The target is a bacterial YlxP-like protein.

Target sequence: MVIGVLQVRLAIFEAMSLKDKRRVTRSLKDRLARHNVSVAEIDDLDHRQATTLGLAMIANDARFVQGVLMKIVDEIRAYPHASLVDYEIEML

Starting antibody Fv, with heavy (HC) and light (LC) chains each numbered sequentially: VH: QVQLVQSGAEVKKPGASVKVSCKAFGYTFTEGIMHWVRQAPGQGLEWVGWIAPDSGFTRYAQKFQGRVTMTRDTSISTAYMELSRLRSDDTAVYYCARQETEQVSRFASWGQGTMVTVSS VL: DIQMTQSPSSVSASVGDRVTIACQASQYIRKRVNWYQQRPGKAPQLLIYAAYKLHSGVPSRFSGSGSGTDFTLTINSLQPEDFATYYCQQHRSFPWTFGGGTKLEIK

Here is the predicted structure of the unmutated complex.
């Protein structure tokens, strides 16, 4: 059993309210869920222009998990309504 | 070579404001995050906040919210930190520090520091 | 906020000694710890990131270890230029926080 985790910190500079931020966060979470991963906002829950997302994937191949998580990072980097501040991938 | 060059020392009275500059050399200024960290005399390090130079987006430690403003001028590769309503306990060396990569938050390059003295 | 507690606050040692500095986080931060060296009158310099990875150009006598909440910085065969103050720093959650520092003095 292999578990990979990804944490990303995002700036949502166009958000003008917590409601706006949560709309962006939900849209991004829905997109990322297509990768068969668990996705949650794990920090900055009440920050109007920032969020921290945590992602986890379980599989039987570490190379496959790393590849999926890096693809997710690339997808987040290209997402037009949020800016990637940093990320970290860890294989458990 | 990455280099961060800060403005000179400042002496201020309580209630005044100070604006510290940090000019970046040797890398693309809009790539990465600029952080500000302060150190009171004989004390440890305290994170003040950061600015993303490409968007101008900022995040401040709650302690400084409402008194600090971080800005930048991308045409001259310079970041600024302004602290208002100064108090004696704002006396510190203020550093700019660059977050080098997206992958892990770390401060690999630091400015030389700017001493701000607040005295009556 | 995540508190970072360093111990000892100061240590006296001789050139050639092995020194270990501890840092404890108030909550689980995995490996999201950096270590910095600050010589008197100078800006901090990055030594170690991700708890154990040496920053480019850092001598191999420096090493870091730990995961979760307990972290250590070890200096093998202390050199004259290593007499400085050392800080741990977490980057798990905003605000970034630093340990109180450990001053390493010549005996």
């Amino acid at each position: 059993m292999v578990i990979g985790v990804l944490q990303v910190r995002l700036a949502i500079f166009e958000a003008m309210s917590l409601k706006d931020k949560r709309r962006v966060t939900r849209s991004l979470k829905d997109r990322l869920a297509r990768h068969n991963v668990s996705v949650a906002e794990i920090d900055d829950l009440d920050h109007r222009q920032a969020t921290t997302l945590g992602l986890a994937m379980i599989a039987n191949d570490a190379r496959f998990v790393q590849g999926v998580l890096m693809k997710i990072v690339d997808e987040i980097r290209a997402y037009p309504h949020a800016s990637l501040v940093d990320y970290e991938i860890e294989m458990l | 070579q990455v280099q961060l060059v800060q403005s000179g020392a400042e002496v201020k009275k309580p209630g005044a404001s100070v604006k510290v500059s940090c000019k970046a050399f040797g890398y693309t200024f809009t790539e990465g995050i600029m952080h500000w960290v302060r150190q009171a005399p004989g004390q440890g390090l305290e994170w003040v906040g950061w600015i993303a130079p490409d968007s101008g987006f900022t995040r401040y430690a709650q302690k400084f919210q409402g008194r600090v403003t971080m800005t930048r001028d991308t045409s001259i590769s310079t970041a600024y930190m302004e602290l208002s309503r100064l108090r004696s306990d704002d006396t510190a060396v203020y550093y700019c520090a660059r977050q080098e990569t997206e992958q892990v938050s770390r401060f690999a390059s630091w400015g030389q520091g700017t001493m701000v003295t607040v005295s009556s | 906020d995540i508190q970072m507690t360093q111990s000892p606050s100061s240590v006296s040692a001789s050139v050639g000694d092995r020194v270990t500095i501890a840092c404890q986080a108030s909550q689980y931060i995995r490996k999201r710890v950096n270590w910095y060296q600050q010589r008197p009158g100078k800006a901090p310099q990055l030594l170690i990131y991700a708890a154990y990875k040496l920053h480019s150009g850092v001598p191999s006598r420096f090493s870091g270890s730990g995961s979760g909440t307990d972290f250590t910085l070890t200096i093998n065969s202390l050199q004259p230029e290593d007499f400085a103050t050392y800080y741990c720093q977490q980057h798990r959650s905003f605000p970034w926080t630093f340990g109180g520092g450990t001053k390493l003095e010549i005996k």

All structures described here are computed models, and the binding outcomes drawn from them are predictions rather than measurements.

The first design carries HC Q103->G in CDR-H3, and the modelled interface improves. The glutamine only grazes target Y87, whereas the glycine hydrogen-bonds to this strand residue backbone to backbone. Nearby, HC T101 gains a backbone hydrogen bond to target R77, and HC E102 trades packing against target Y87 for a hydrogen bond. LC R30 gains a salt bridge to target E88, although LC R32 loses contact with target Q7. Glycine's flexibility probably lets the loop settle against the strand. This design becomes the baseline, the best so far, on which further substitutions are made.

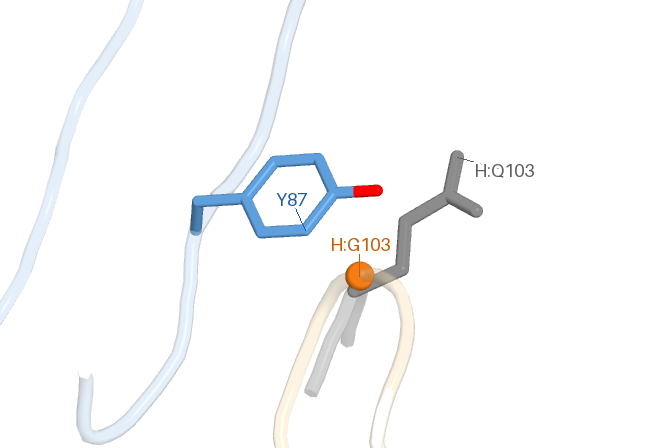
HC Q103->G beside target Y87, with the old side chain in gray, the new residue in orange and the target in blue. The close-ups each come from a single predicted structure, whose polar contacts are dashed; the text follows the consensus of the predictions, so the two can differ.

With HC T101->E, also in CDR-H3, the design ranks far lower. The threonine hydrogen-bonds through its backbone to target R77, which might seem a suitable neighbor for an acid. The variant cannot be placed reliably on the target, however, so no contacts are available to explain the loss.

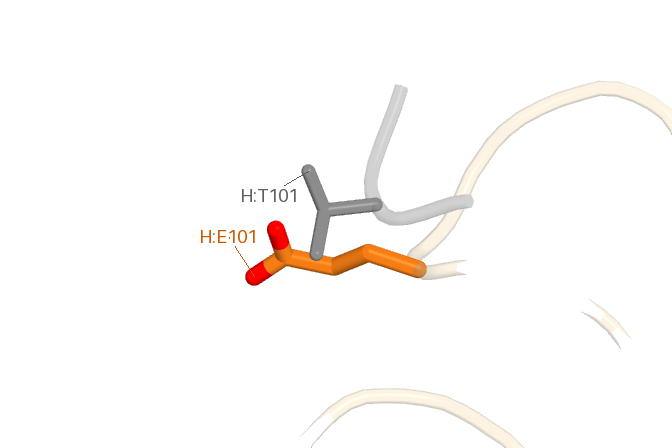
HC T101->E, with no target residue near enough to be drawn.

Combining HC T101->S with HC G103->Q gives a poorer predicted binder. The serine makes no stable contact, so the bond to target R77 disappears. The restored glutamine rests against target Y87, backbone pairing with that residue shifts to HC E102, and LC R30 loses its salt bridge to target E88. This largely reverses the first design, so the glutamine may suffice to explain the result, while the serine's own effect is unresolved.

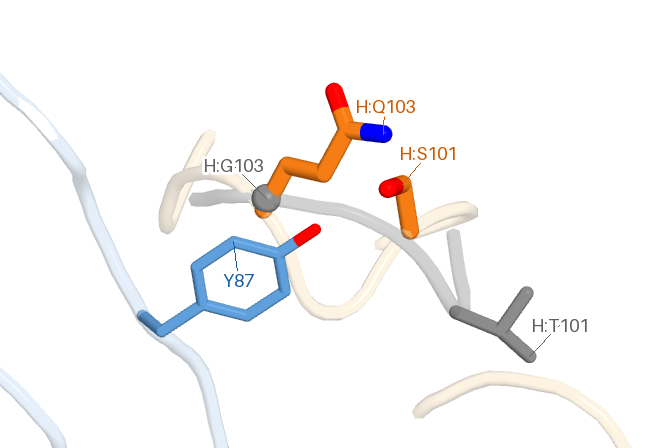
HC T101->S and HC G103->Q, shown with target Y87.

The CDR-H3 pair HC Q99->V and HC S105->R is computed to be strongly unfavorable. In the baseline, the glutamine hydrogen-bonds to the backbone of target V85 and the serine to target D86. A valine side chain cannot form such a bond, and arginine may be too long for the serine's place. Both explanations are tentative, because the model finds no dependable binding arrangement for this variant.

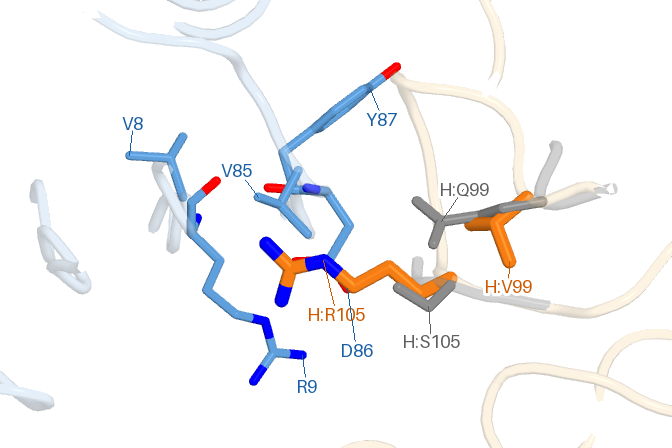
HC Q99->V and HC S105->R laid onto the baseline's pose, with target V8, R9, V85, D86 and Y87.

Predicted affinity is lower after LC R30->N in CDR-L1. The arginine forms salt bridges with target E88 and E90, while the shorter, neutral asparagine scarcely reaches either. This acidic stretch of strand appears to favor a long, positively charged partner, and the arginine stays.

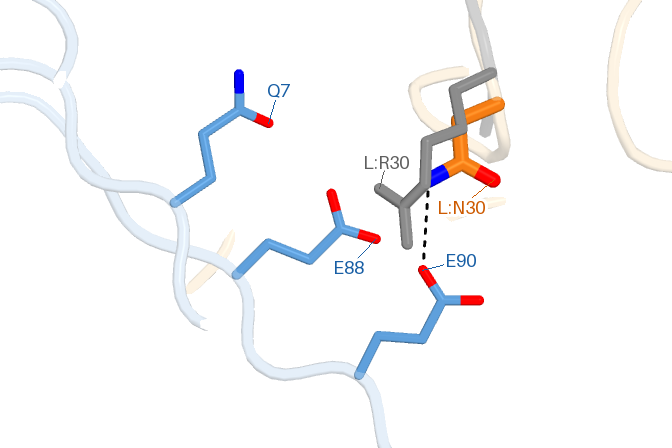
LC R30->N with target Q7, E88 and E90.

The next design pairs HC A52->I with HC S55->N in CDR-H2, and the modelled interface improves greatly. Where the alanine has no consistent contact, the isoleucine lightly brushes target A11 and S83. The asparagine preserves the serine's packing against target F13 and adds a hydrogen bond to target S83. Better filling of space and the longer reach of the amide may both contribute, and this design does not separate them. Both substitutions enter the baseline.

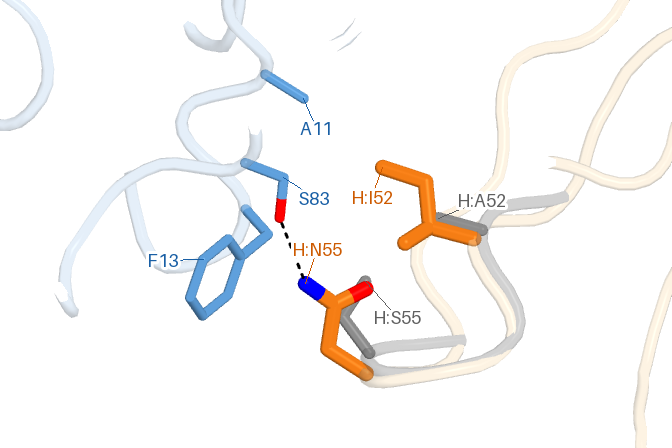
HC A52->I and HC S55->N with target A11, F13 and S83.

HC I33->F in CDR-H1 leaves predicted affinity essentially unchanged. The isoleucine lies against target V85, and the larger ring extends this hydrophobic contact to target L84, while LC H91 gains a hydrogen bond to target R9. The added contacts bring no clear benefit, suggesting that isoleucine already suffices here, and it is retained.

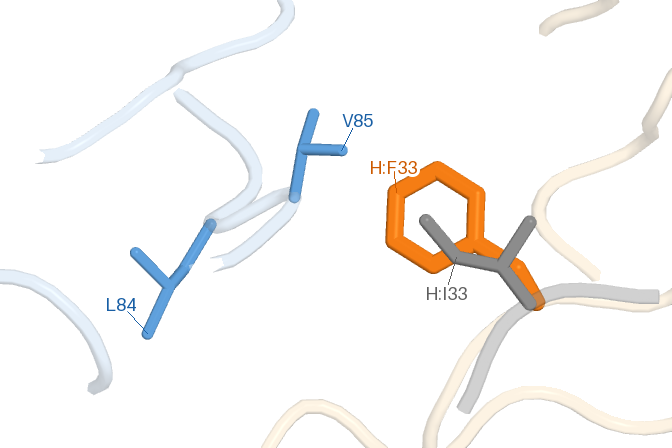
HC I33->F next to target L84 and V85.

A design with HC G32->H in CDR-H1 and LC W96->F in CDR-L3 ranks higher. Neither glycine nor histidine at HC 32 engages the target consistently. The tryptophan also lacks a stable contact in the baseline, and the phenylalanine only skims target R9. Elsewhere, LC R32 loses a salt bridge to target D86. These contacts do not explain the gain, and neither substitution can be credited alone. Both are carried forward.

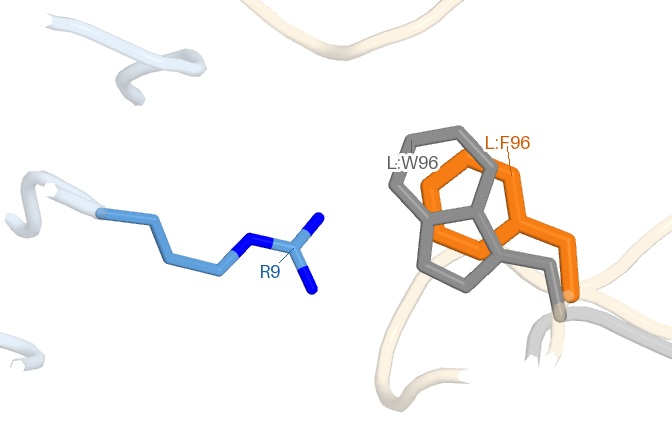
LC W96->F beside target R9.

The modelled interface deteriorates when HC F57->T in CDR-H2 accompanies HC V104->R in CDR-H3. The phenylalanine spans target A11, F13 and Q49, of which threonine reaches only A11. The arginine keeps the valine's backbone pairing with target Y87 and replaces packing against target E88 with a salt bridge, and HC R59 gains a salt bridge to target D44. However, HC G103 loses its backbone pairing with target Y87, and HC T101 its bond to target R77. Lost aromatic packing, a rearranged CDR-H3 or both may outweigh the new charge pairs.

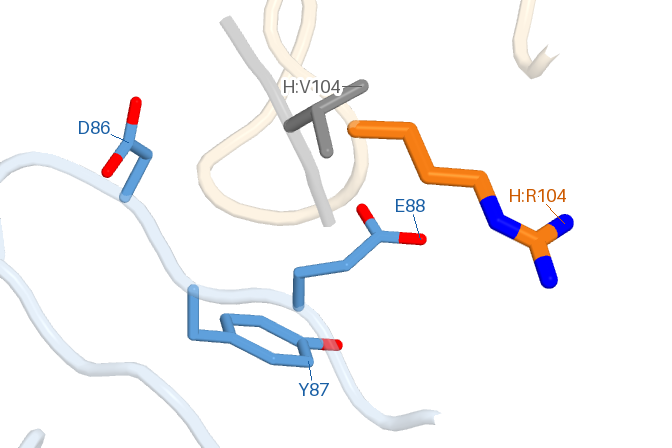
HC V104->R with target D86, Y87 and E88.

Together, HC I52->V and HC F57->I in CDR-H2 yield a much poorer predicted binder. The valine keeps a faint contact with target S83 but no longer reaches target A11. The isoleucine at HC 57 still meets target A11 and F13, exchanging target Q49 for I12, and HC R59 again pairs with target D44. Such modest changes do not fully explain so large a loss. Both designs that remove the ring lose target Q49 and rank lower, which suggests that a broad aromatic face suits this patch, although neither tests it alone.

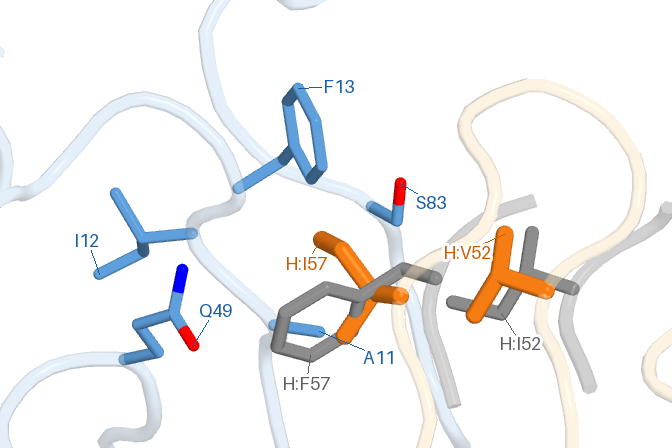
HC I52->V and HC F57->I among target A11, I12, F13, Q49 and S83.

On its own, HC G103->R lowers predicted affinity sharply. The arginine leans against target Y87 without the glycine's hydrogen bonds, and backbone pairing moves to HC E102, as it does when glutamine is restored. The backbone bonds from HC T101 to target R77 and from HC S105 to target D86 also disappear, and a salt bridge from HC R59 to target D44 does not compensate. A long side chain here seems to disturb the fit of the whole loop.

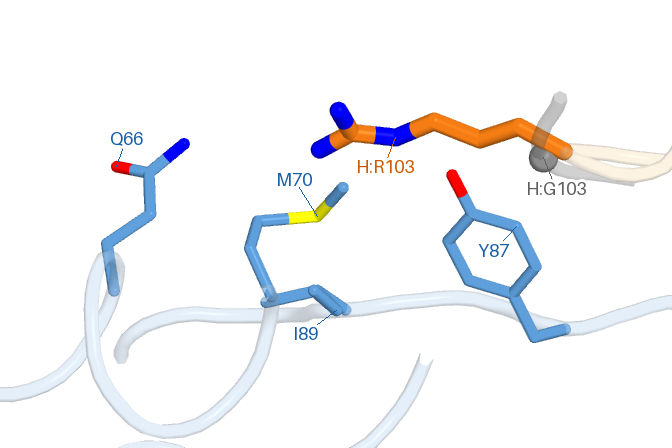
HC G103->R with target Q66, M70, Y87 and I89.

In CDR-H2, HC N55->Y is computed to be highly unfavorable. Tyrosine maintains the contact with target F13 but gives up the hydrogen bond to target S83. Since the original serine also lacks this bond, asparagine probably has the length and polarity to serve both target residues, though tyrosine's bulk may add a penalty of its own.

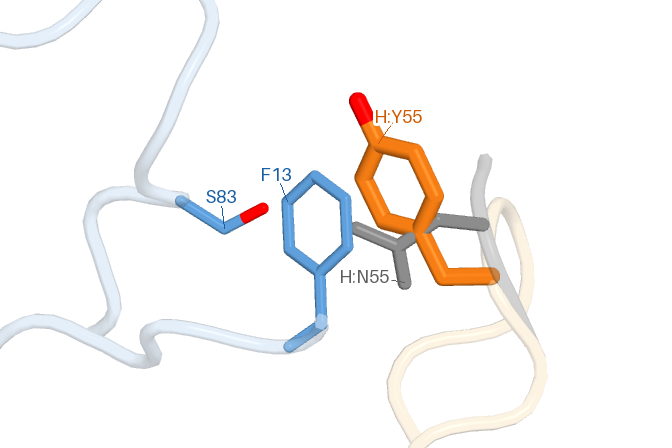
HC N55->Y beside target F13 and S83.

The design combining HC G103->M with LC H91->D in CDR-L3 ranks far below the baseline. Methionine, like glutamine and arginine, touches target Y87 without hydrogen-bonding to it, and the bonds from HC T101 to target R77 and from HC E102 to target Y87 are lost. The aspartate retains the histidine's backbone bond to target R9 but forms no salt bridge with it. Gains elsewhere, including a salt bridge from LC R32 to target D86, do not offset the losses. The result fits a preference for glycine at HC 103, although the aspartate may share responsibility.

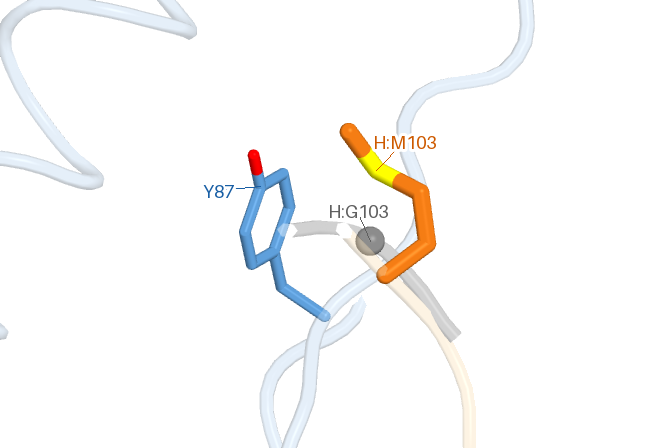
HC G103->M next to target Y87.

When HC E102->D is introduced with HC G103->R, predicted affinity is lower than for the baseline. The aspartate keeps the salt bridge to target R77, lies against target Y87 and pairs with its backbone. The arginine again lacks the glycine's hydrogen bonds, HC T101 and HC S105 lose their backbone bonds, and HC N55 parts from target F13. The decline is milder than with HC G103->R alone, so the shorter acid may suit the altered loop better. Its effect beside glycine is untested.

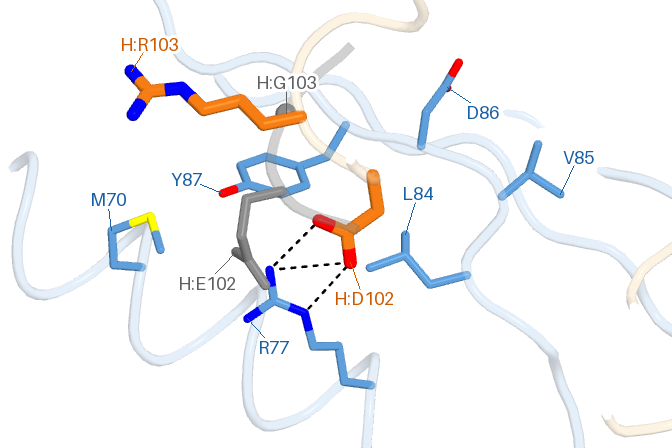
HC E102->D and HC G103->R with target M70, R77, L84, V85, D86 and Y87.

With HC S105->R and, in CDR-L3, LC R92->S, the modelled interface deteriorates severely. The new HC arginine replaces the serine's hydrogen bonds to target D86 with a salt bridge, but also brings its positive charge close to target R9. The new LC serine keeps the backbone bond to target R9 and forfeits the salt bridge to target D43. HC N55, HC T101 and HC E102 lose contacts as well. Repulsion, crowding and the lost charge pair are all plausible causes.

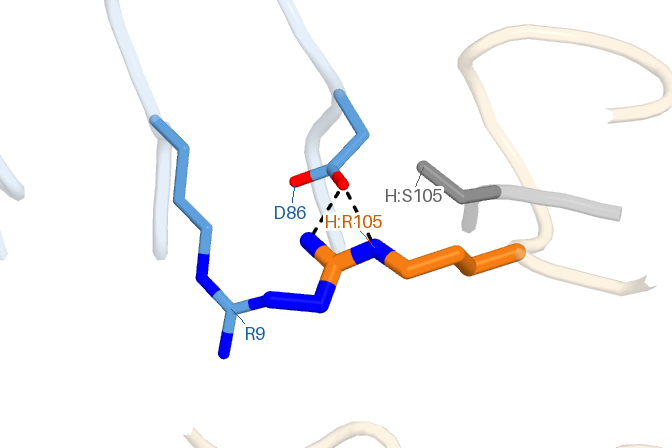
HC S105->R with target R9 and D86.

The best design overall is therefore the eighth, which carries HC G32->H, HC A52->I, HC S55->N, HC Q103->G and LC W96->F. It ranks far higher than the starting antibody, and its interface is modelled with confidence.

Final sequence: VH: QVQLVQSGAEVKKPGASVKVSCKAFGYTFTEHIMHWVRQAPGQGLEWVGWIIPDNGFTRYAQKFQGRVTMTRDTSISTAYMELSRLRSDDTAVYYCARQETEGVSRFASWGQGTMVTVSS VL: DIQMTQSPSSVSASVGDRVTIACQASQYIRKRVNWYQQRPGKAPQLLIYAAYKLHSGVPSRFSGSGSGTDFTLTINSLQPEDFATYYCQQHRSFPFTFGGGTKLEIK

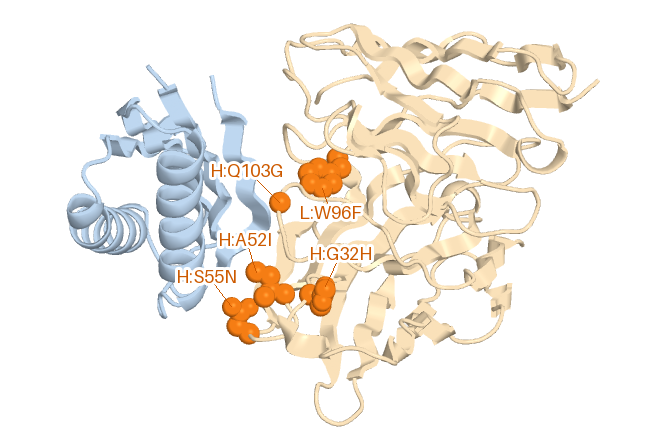
The whole final complex, with the target in pale blue, the binder in pale orange and the side chains that differ from the start as orange spheres.

The predictions favor a binder whose CDR-H3 lies closely along the target strand from V85 to E88. Glycine at HC 103 joins HC V104 in backbone pairing with target Y87. Around them, the polar HC Q99 and the small HC S105 hydrogen-bond to target V85 and D86 respectively, while the backbone of HC T101 and an acid at HC 102 hold target R77. A hydrophobic residue at HC 33 covers target V85, with isoleucine and phenylalanine serving about equally.

In CDR-H2, the favored combination is isoleucine at HC 52, asparagine at HC 55 to reach target S83, and an aromatic ring at HC 57 across target A11, F13 and Q49. The light chain supplies positive charge, with LC R30 facing target E88 and E90, LC R32 facing target E88 and LC R92 facing target D43, while the CDR-L3 backbone receives target R9. HC H32 and LC F96 are favored as a pair, for reasons the contacts do not reveal.

The clearest things to avoid are a long side chain at HC 103, glutamate at HC 101, tyrosine at HC 55 and a short, neutral residue at LC 30. On the weaker evidence of paired substitutions, the predictions also disfavor arginine at HC 105 and removal of the ring at HC 57. Across these designs, extra salt bridges do not make up for a disturbed backbone fit at target Y87.